The target is Complex 1 LYR protein domain-containing protein, from Stramenopiles: MMSSARSLYRQMLSEAKRIKHYNVREYALRRVKIGFEENRGLTGSEASAAYEEGVAQLGVLRRQAAIYNMYPTEASVMEHDRTAIPHN

The starting antibody Fv, numbered sequentially along VH and along VL: VH: EVQLVESGGGLVQPGGSLRLSCAASGFTLSDYPIHWVRQAPGKGLEWVASIRARVGLKSYADSVKGRFTISADTSKNTAYLQMNSLRAEDTAVYYCARPPPDFIGPVPFFFPRILDYWGQGTLVTVSS VL: DIQMTQSPSSLSASVGDRVTITCRASQSISFELAWYQQKPGKAPKLLIYSASNLQSGVPSRFSGSRSGTDFTLTISSLQPEDFATYYCQQTKRRRLTFGQGTKVEIK

In silico complex, binder last:
């Protein structure tokens, strides 16, 4: 259970790190970290349910990261993080 | 079109029970967390309970824990809030709400806790 | 639980005014903050997520910002349709919490 959850977390971070757009990548990394911390103390059926949800979310993250990196849109990037200080 | 429709509100005496329904259309209810948020007359928003039906995860506000039970019937695409041991302070409009889709499309909403779709609400009045 | 303290509780303003509403979190929530608009008799409507990102269809006169645990919603030039009550909500934890609300009234 614990080693499986740690492996899942590591895979999620790895996939999020692949996102090329800074603001989108930082959002994904933030959400992965919050999700892991929130589920850290779960046991029994709740832990199993949270793990299942995490596996589904990893699948979504992989697909979206690949698609997003292939077809980025300027409008989406600009709308996603208006408080970020753009470097370019 | 995504829609959420609450029903089952009404007048009930203190100590009584009532079951609210949240009928979902335009999406599969078990694919999303469903939340109940209430608003007492002239007051602000208060989260009540949440369910992730596919995996059976539920959570409750301290003010209702032990008295309210959230559930879902996926065959009817409907969530429920069973309210027992009702008190005057439970008087409110009860909304059900859903977050935006999971990480679909170009903007990731991974693990969302924002509420994008709301029903119109159903009034519960707890009064002698 | 994460407490959200919103101010002011109400304000009066005229069309064209710049309106600022603040919300303070009791602990760090990073950028995990949403703003909602609610008109009488209606359900809340999402305006802003992740502290500063406008929801689709929301006019650009709305903006959000963060300084530490202090969050600000700004309406740069108030319009007649903006008279409403506004709520902040922390989006970090699964136990959702809202600010008390700010009613924006016509002067």
């Amino acid at each position: 259970m614990m080693s499986s959850a740690r492996s899942l977390y590591r895979q999620m971070l790895s996939e999020a790190k692949r996102i090329k757009h800074y603001n989108v990548r930082e959002y994904a990394l933030r959400r992965v970290k919050i999700g892991f911390e929130e589920n850290r103390g779960l046991t029994g059926s709740e832990a199993s349910a949270a793990y299942e949800e995490g596996v589904a979310q990893l699948g979504v993250l992989r697909r979206q990261a690949a698609i997003y990196n292939m077809y980025p849109t300027e409008a989406s990037v600009m709308e996603h993080d208006r408080t970020a200080i753009p470097h370019n | 079109e995504v829609q959420l429709v609450e029903s089952g509100g009404g007048l009930v005496q203190p100590g009584g029970s009532l079951r609210l329904s949240c009928a979902a259309s335009g999406f599969t209810l078990s694919d999303y967390p469903i939340h109940w948020v209430r608003q007492a007359p002239g007051k602000g928003l208060e989260w009540v309970a949440s369910i992730r039906a596919r995996v059976g995860l539920k959570s409750y506000a301290d003010s209702v824990k032990g008295r309210f039970t959230i559930s879902a019937d996926t065959s009817k695409n409907t969530a429920y809030l069973q309210m027992n041991s009702l008190r005057a302070e439970d008087t409110a409009v009860y909304y059900c709400a859903r977050p935006p889709p999971d990480f679909i499309g170009p903007v990731p909403f991974f693990f969302p806790r924002i509420l994008d779709y709301w029903g119109q609400g159903t009034l519960v009045t707890v009064s002698s | 639980d994460i407490q959200m303290t919103q101010s002011p509780s109400s304000l009066s303003a005229s069309v064209g005014d710049r309106v600022t509403i603040t919300c303070r979190a009791s602990q760090s929530i990073s950028f995990e903050l949403a703003w909602y608009q609610q008109k009488p008799g209606k359900a809340p409507k999402l305006l802003i997520y992740s502290a500063s990102n406008l929801q689709s269809g929301v006019p650009s006169r709305f903006s959000g910002s963060r300084s530490g645990t202090d969050f600000t919603l700004t309406i740069s030039s108030l319009q007649p349709e903006d008279f409403a009550t506004y709520y902040c909500q922390q989006t970090k934890r699964r136990r959702l919490t809202f600010g008390q609300g700010t009613k924006v009234e016509i002067k």

All structures here are predicted, and the binding outcomes are computed from them rather than measured.

The first candidate makes VH P106F and VL E32Y in the starting design, our initial reference. In CDR-H3, P106 rests on target Y68, while in CDR-L1, E32 forms salt bridges with target R30 and R31 and lies against I34. Predicted binding after these substitutions is much weaker. The candidate cannot be placed reliably, but tyrosine has no charge to offer the arginines, and losing proline may loosen the loop.

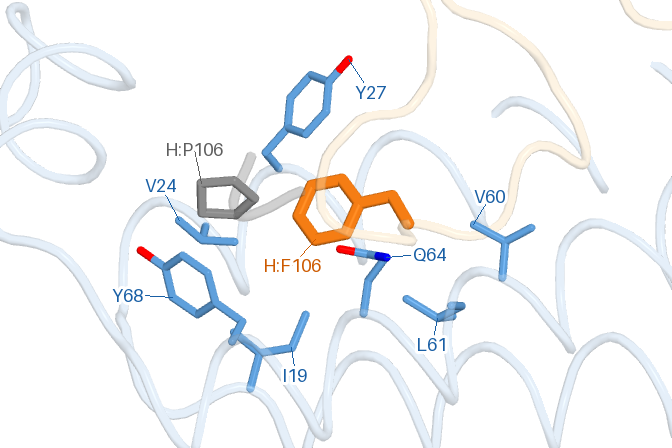
VH P106F overlaid on the reference pose near target Y27, Q64 and Y68, with the old side chain gray, the new one orange and the target blue. Here and below, any dashes link polar atoms that lie close in one sampled model; some don't hold up in repeat predictions, and the text doesn't count them.

Next come VH V107L and VL F31K. V107 has no consistent contact, and F31 only grazes target R30. Modelled binding after the pair is on par with that of the reference, which stays. The pose shifts, with VH L107 brushing target Q57 and VL K31 brushing R30, so both positions seem peripheral here.

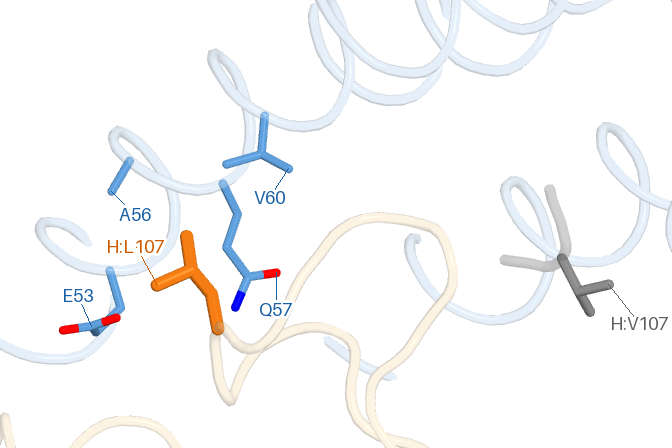
VH V107L near target Q57 and V60, with the old binder overlaid on the new pose.

VH F110W/F111Y is combined with VL E32Y. F110 nestles among target M12, R31, V32 and Q57, F111 leans on Q57, and both hydrogen-bond to R31 through the backbone. Introduced into this binder, the set is predicted to impair binding severely. No dependable pose emerges. The larger rings may not fit, though losing the VL E32 salt bridges could be enough.

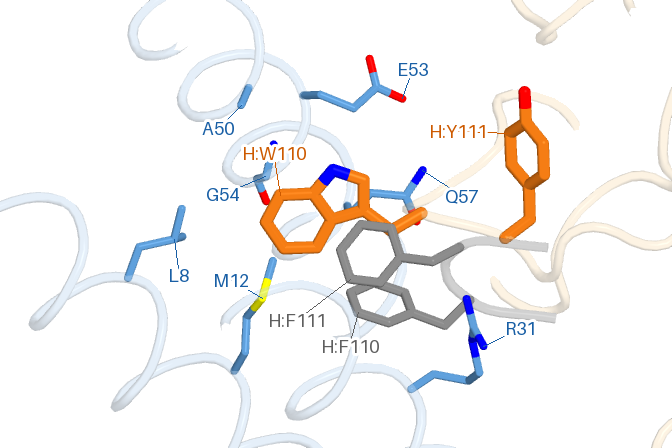
VH F110W/F111Y overlaid on the reference pose near target M12, R31 and Q57.

Let's talk about VH I104T/P106L with VL R94N. I104 skims target Q64 and P106 sits on Y68, while R94, in CDR-L3, lies along target E38 and hydrogen-bonds to both E38 and N39. The combination is expected to hurt binding. Its placement is uncertain, but asparagine lacks arginine's reach and charge beside the acidic E38, which may contribute.

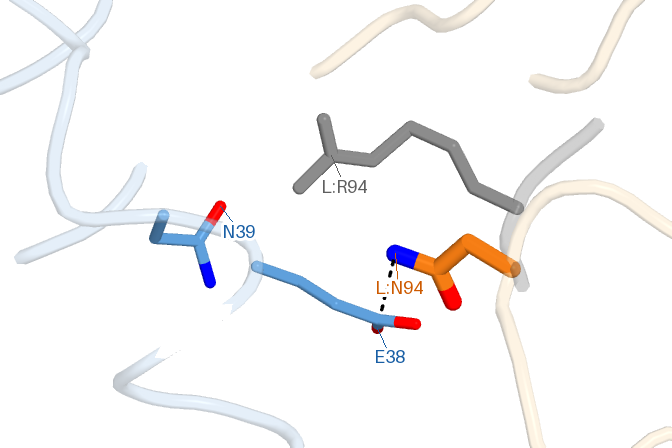
VL R94N beside target E38 and N39.

Another candidate carries VH R54K/L57R/G105S. In CDR-H2, R54 pairs with target E53 and L57 lies on E46 and A49, while in CDR-H3, G105 grazes target Q64. In this binder, the changes reduce predicted binding. The model settles on no clear pose. Lysine keeps the charge at VH 54, so arginine against the small, nonpolar target A49 is one plausible cost.

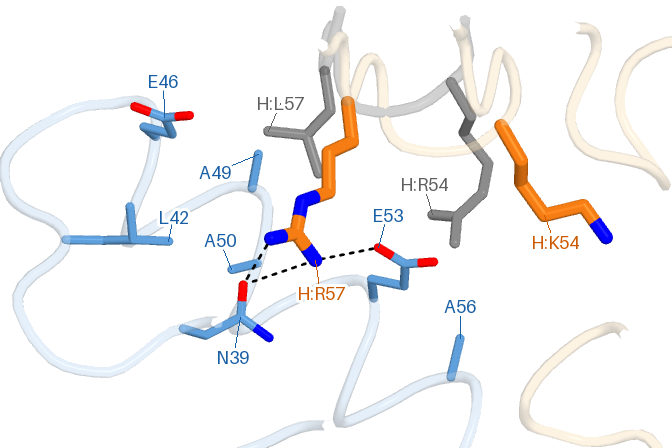
VH R54K/L57R near target E46, A49 and E53.

VL S30G/S52T/R94G alters each light-chain loop. S30 lightly touches target R30, S52 has no regular partner, and R94 engages target E38 and N39. Computed binding after these substitutions is weaker, and the pose is unresolved. Glycine leaves no side chain to lie along E38, and this second replacement of VL R94 hints that the arginine is useful.

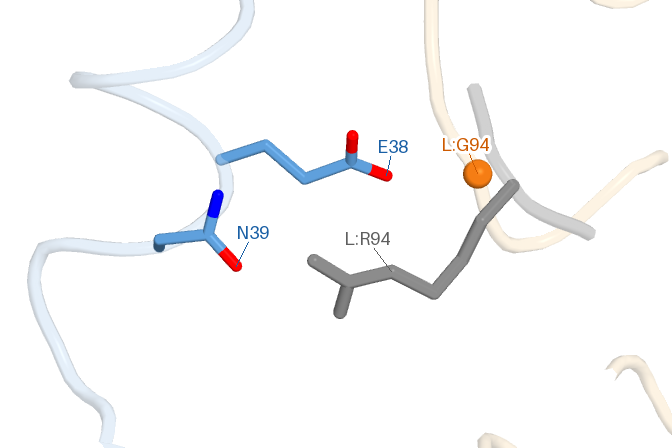
VL R94G beside target E38 and N39.

VH V107N is paired with VL E32Q. V107 makes no lasting contact, whereas E32 holds target R30 and R31 by salt bridges. Predicted binding is far worse than that of the reference, with no trustworthy pose. Glutamine keeps glutamate's shape but drops its charge. Every candidate lacking VL E32 falls steeply, which points to the charge, although the substitution never appears alone.

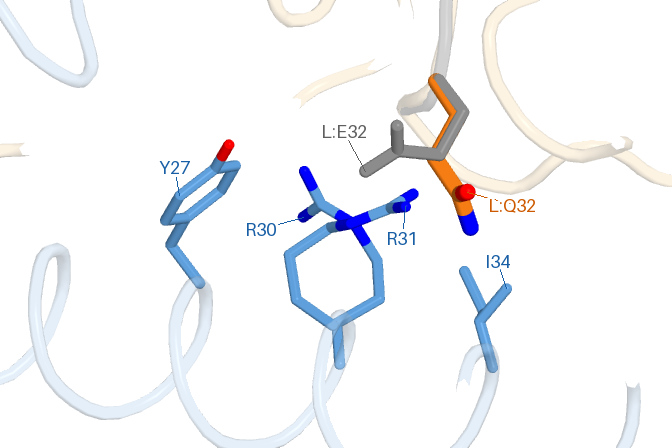
VL E32Q overlaid on the reference pose near target R30, R31 and I34.

In VH R54S/P99D/D102G, the outgoing R54 has a salt bridge to target E53, P99 has no steady partner, and D102 hydrogen-bonds to target Q57. When introduced together, the substitutions impair modelled binding. The complex is too uncertain to read. Removing a proline and adding a glycine could make CDR-H3 floppier, besides costing the bond to Q57.

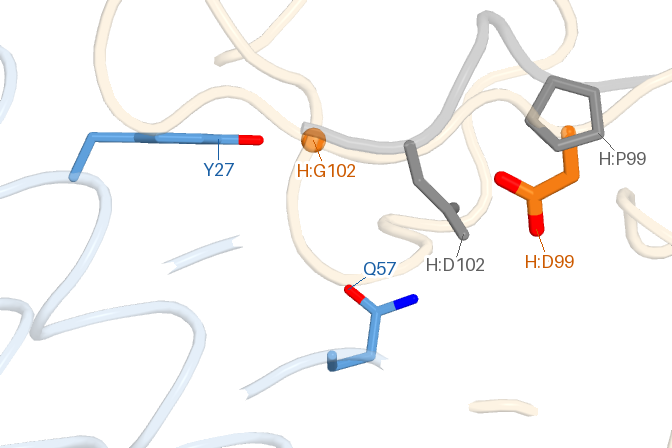
VH P99D/D102G overlaid on the reference pose near target Y27 and Q57.

Consider VH G105N/P106M with VL S50A. G105 brushes target Q64, P106 rests on Y68, and S50 skims target Y27 and R30. The set is predicted to hurt binding, and no firm placement results. Phenylalanine, leucine and methionine at VH 106 all belong to lower-ranked candidates, so proline may matter for loop shape, though other substitutions always accompany them.

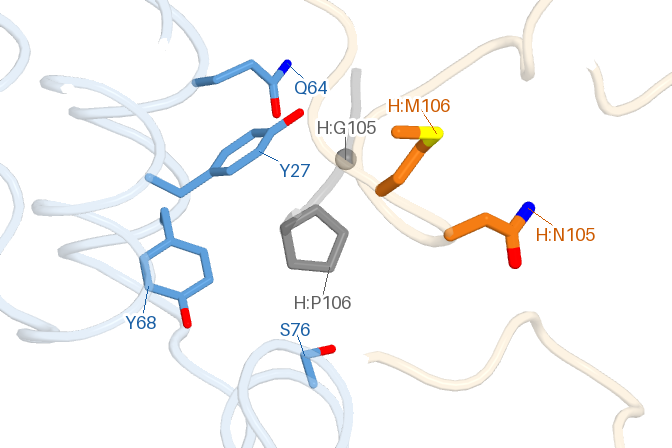
VH G105N/P106M overlaid on the reference pose near target Q64 and Y68.

VH R54A/V55T/L57Y is confined to CDR-H2, where R54 pairs with target E53, V55 touches A49, and L57 covers E46 and A49. In this binder, the set boosts predicted binding, and the candidate becomes the reference.

The pose shifts. VH A54 has no steady contact, but T55 lies against target E52 and E53 and hydrogen-bonds to E53. VH Y57 spreads over target N39, A49, A50 and E53, hydrogen-bonding to N39. Elsewhere, VH F109 reaches target L61, VL K92 gains a backbone hydrogen bond to R31, and VL R93 meets I34. The new hydroxyls and broad ring probably suit this partly polar helical surface, and the VH R54 salt bridge appears dispensable.

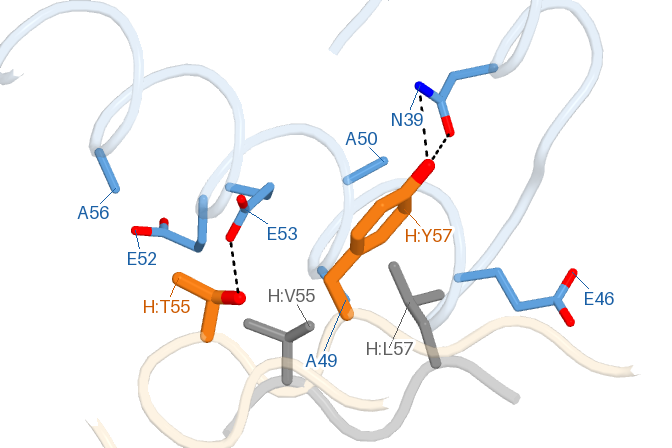
VH V55T/L57Y near target N39, A49, A50, E52 and E53.

VH I104L/V107P/F111D follows in CDR-H3. In the current pose, V107 rests on target Y27, while I104 and F111 have no consistent partners. Predicted binding after these substitutions is stronger, and they are carried into the new reference. VH L104 now sits on target I67 and Y68, P107 grazes V60, D111 grazes R31, and F109 gains A28. Added hydrophobic packing, a stiffer loop and an acid near R31 could each contribute.

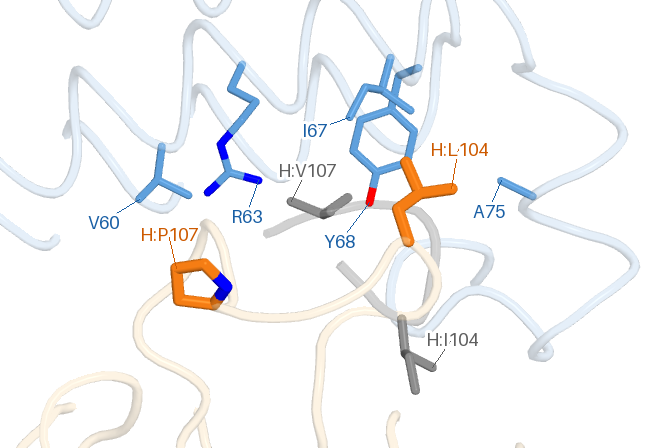
VH I104L/V107P near target V60, I67 and Y68, with the old binder overlaid on the new pose.

VH R113G comes with VL T91D. R113 forms a salt bridge to target E38 but sits near the like-charged R31, which T91 only skims. Computed binding is worse than that of the reference. VL D91 pairs with target R82, VH G113 brushes that residue, and VL Y49 meets H80. These contacts with the target's C-terminal tail apparently do not make up for what is lost, including the bridge to E38.

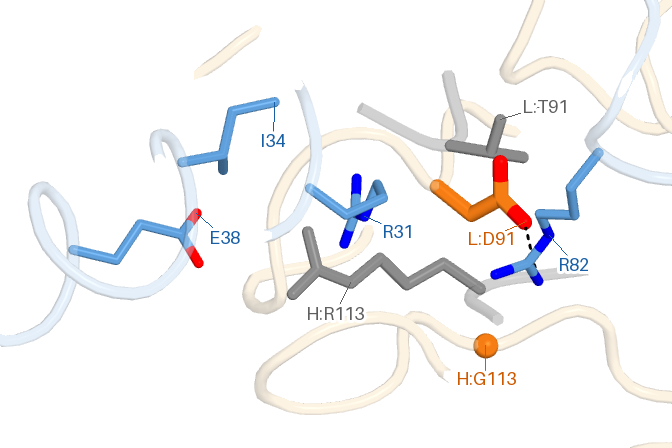
VH R113G and VL T91D near target R31, E38 and R82.

VH Y57F/R113Q changes the tyrosine that bonds to target N39 and covers A49, A50 and E53, along with the arginine paired with E38. Introduced into the reference, the pair sharply impairs predicted binding. VH F57 keeps only target A49 and A50, VH Q113 just reaches R31, and VL Y49 picks up D81. Losing the hydroxyl's bond and the salt bridge is the likely cause, though their shares cannot be separated.

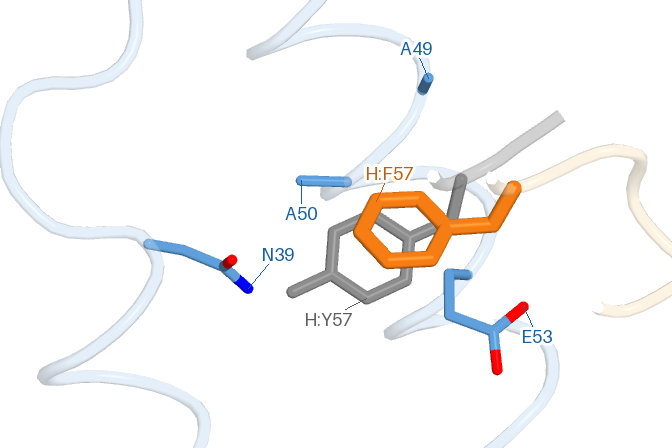
VH Y57F near target N39, A49, A50 and E53.

Now take VH G56P/D111L with VL R93H. G56 grazes target A49, D111 grazes R31, and R93 forms a salt bridge with target E37 while lying on E38. The set is expected to hurt binding badly. VL H93 keeps E38 but loses the bridge, VH L111 brushes target Y27, and VH P56 still grazes A49. VH P107 gains packing on target V60, but N39 loses its packing with VH Y57 and its bond to VL R94. Poorer charge matching and a distorted CDR-H2 are both plausible.

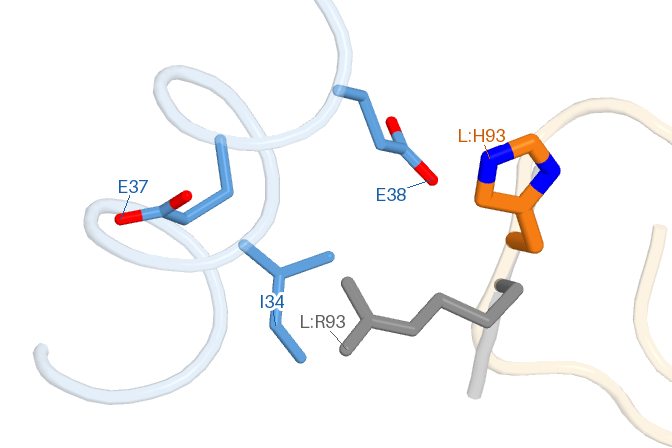
VL R93H near target I34, E37 and E38.

VH T55V/Y57L/D111F restores the starting residues at these positions. T55 bonds to target E53, Y57 bonds to N39 and covers the neighbouring alanines, and D111 sits near R31. In this binder, the reversions reduce modelled binding. The pose moves: VH V55 and F111 touch target E53, V55 also meets A49, L57 merely skims E46, and F110 regains a backbone bond to R31. The CDR-H2 hydrogen bonds disappear, supporting the idea that hydroxyls suit this patch.

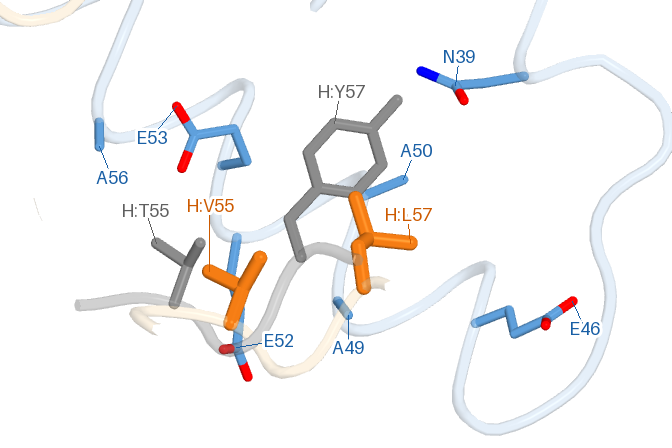
VH T55V/Y57L near target N39, E46, A49 and E53.

VH L104V is combined with VL K92L. L104 lies on target I67 and Y68, while K92 touches I34 and makes a backbone hydrogen bond to R31. Predicted binding after the pair is stronger, making this candidate the reference. VH V104 keeps only I67, while VL L92 lies against target R30 and I34. VL S30 now packs against R30, and VL T91 makes a backbone bond to R31. Leucine plausibly suits I34 and removes a positive charge beside the target's arginines, although neither substitution is tested alone.

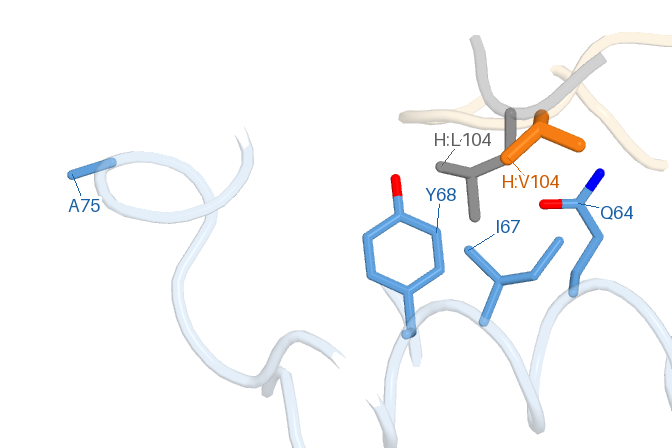
VH L104V near target Q64, I67 and Y68.

This last candidate is the best overall, carrying VH R54A/V55T/L57Y/I104V/V107P/F111D and VL K92L. Its predicted binding is far better than that of the starting design, and its modelled interface is moderately confident.

The final sequence: VH: EVQLVESGGGLVQPGGSLRLSCAASGFTLSDYPIHWVRQAPGKGLEWVASIRAATGYKSYADSVKGRFTISADTSKNTAYLQMNSLRAEDTAVYYCARPPPDFVGPPPFFDPRILDYWGQGTLVTVSS VL: DIQMTQSPSSLSASVGDRVTITCRASQSISFELAWYQQKPGKAPKLLIYSASNLQSGVPSRFSGSRSGTDFTLTISSLQPEDFATYYCQQTLRRRLTFGQGTKVEIK

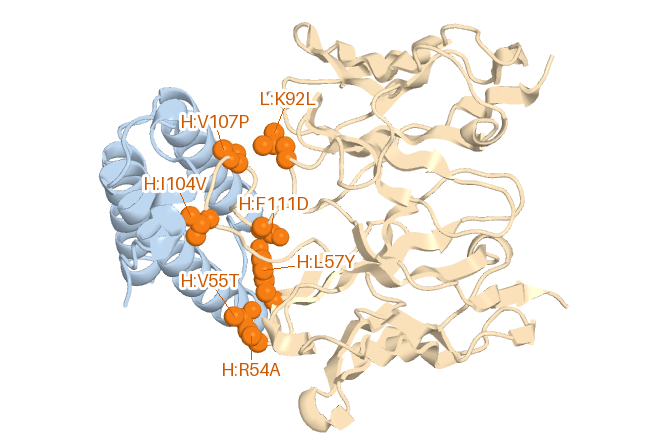
The final complex, with the target pale blue, the binder pale orange and side chains that differ from the start as orange spheres.

The predictions favor a binder that matches the charges along the target helix running from Y27 to N39. The basic end, R30 and R31, is best met by acids at VL 32 and VH 111, with a hydrophobic residue at VL 92 over I34. The acidic end, E37 and E38, suits arginines at VL 93 and 94. Arginine also seems worth keeping at VH 113, although its bridge to E38 is absent from the final model.

In CDR-H2, the models favor R52 paired with target E53, threonine at 55 bonding to the same glutamate, and tyrosine at 57 covering A50 and bonding to N39. CDR-H3 supplies much of the hydrophobic contact: F110 among target M12, A28, R31 and V32, F109 on V24 and V60, and an aliphatic residue at 104 on I67.

The predictions argue against neutralizing VL E32, replacing VH P106 or those arginines, and giving up the CDR-H2 hydroxyls. Since every candidate combines substitutions, each preference is an inference, and the most consistent one is the negative charge at VL 32.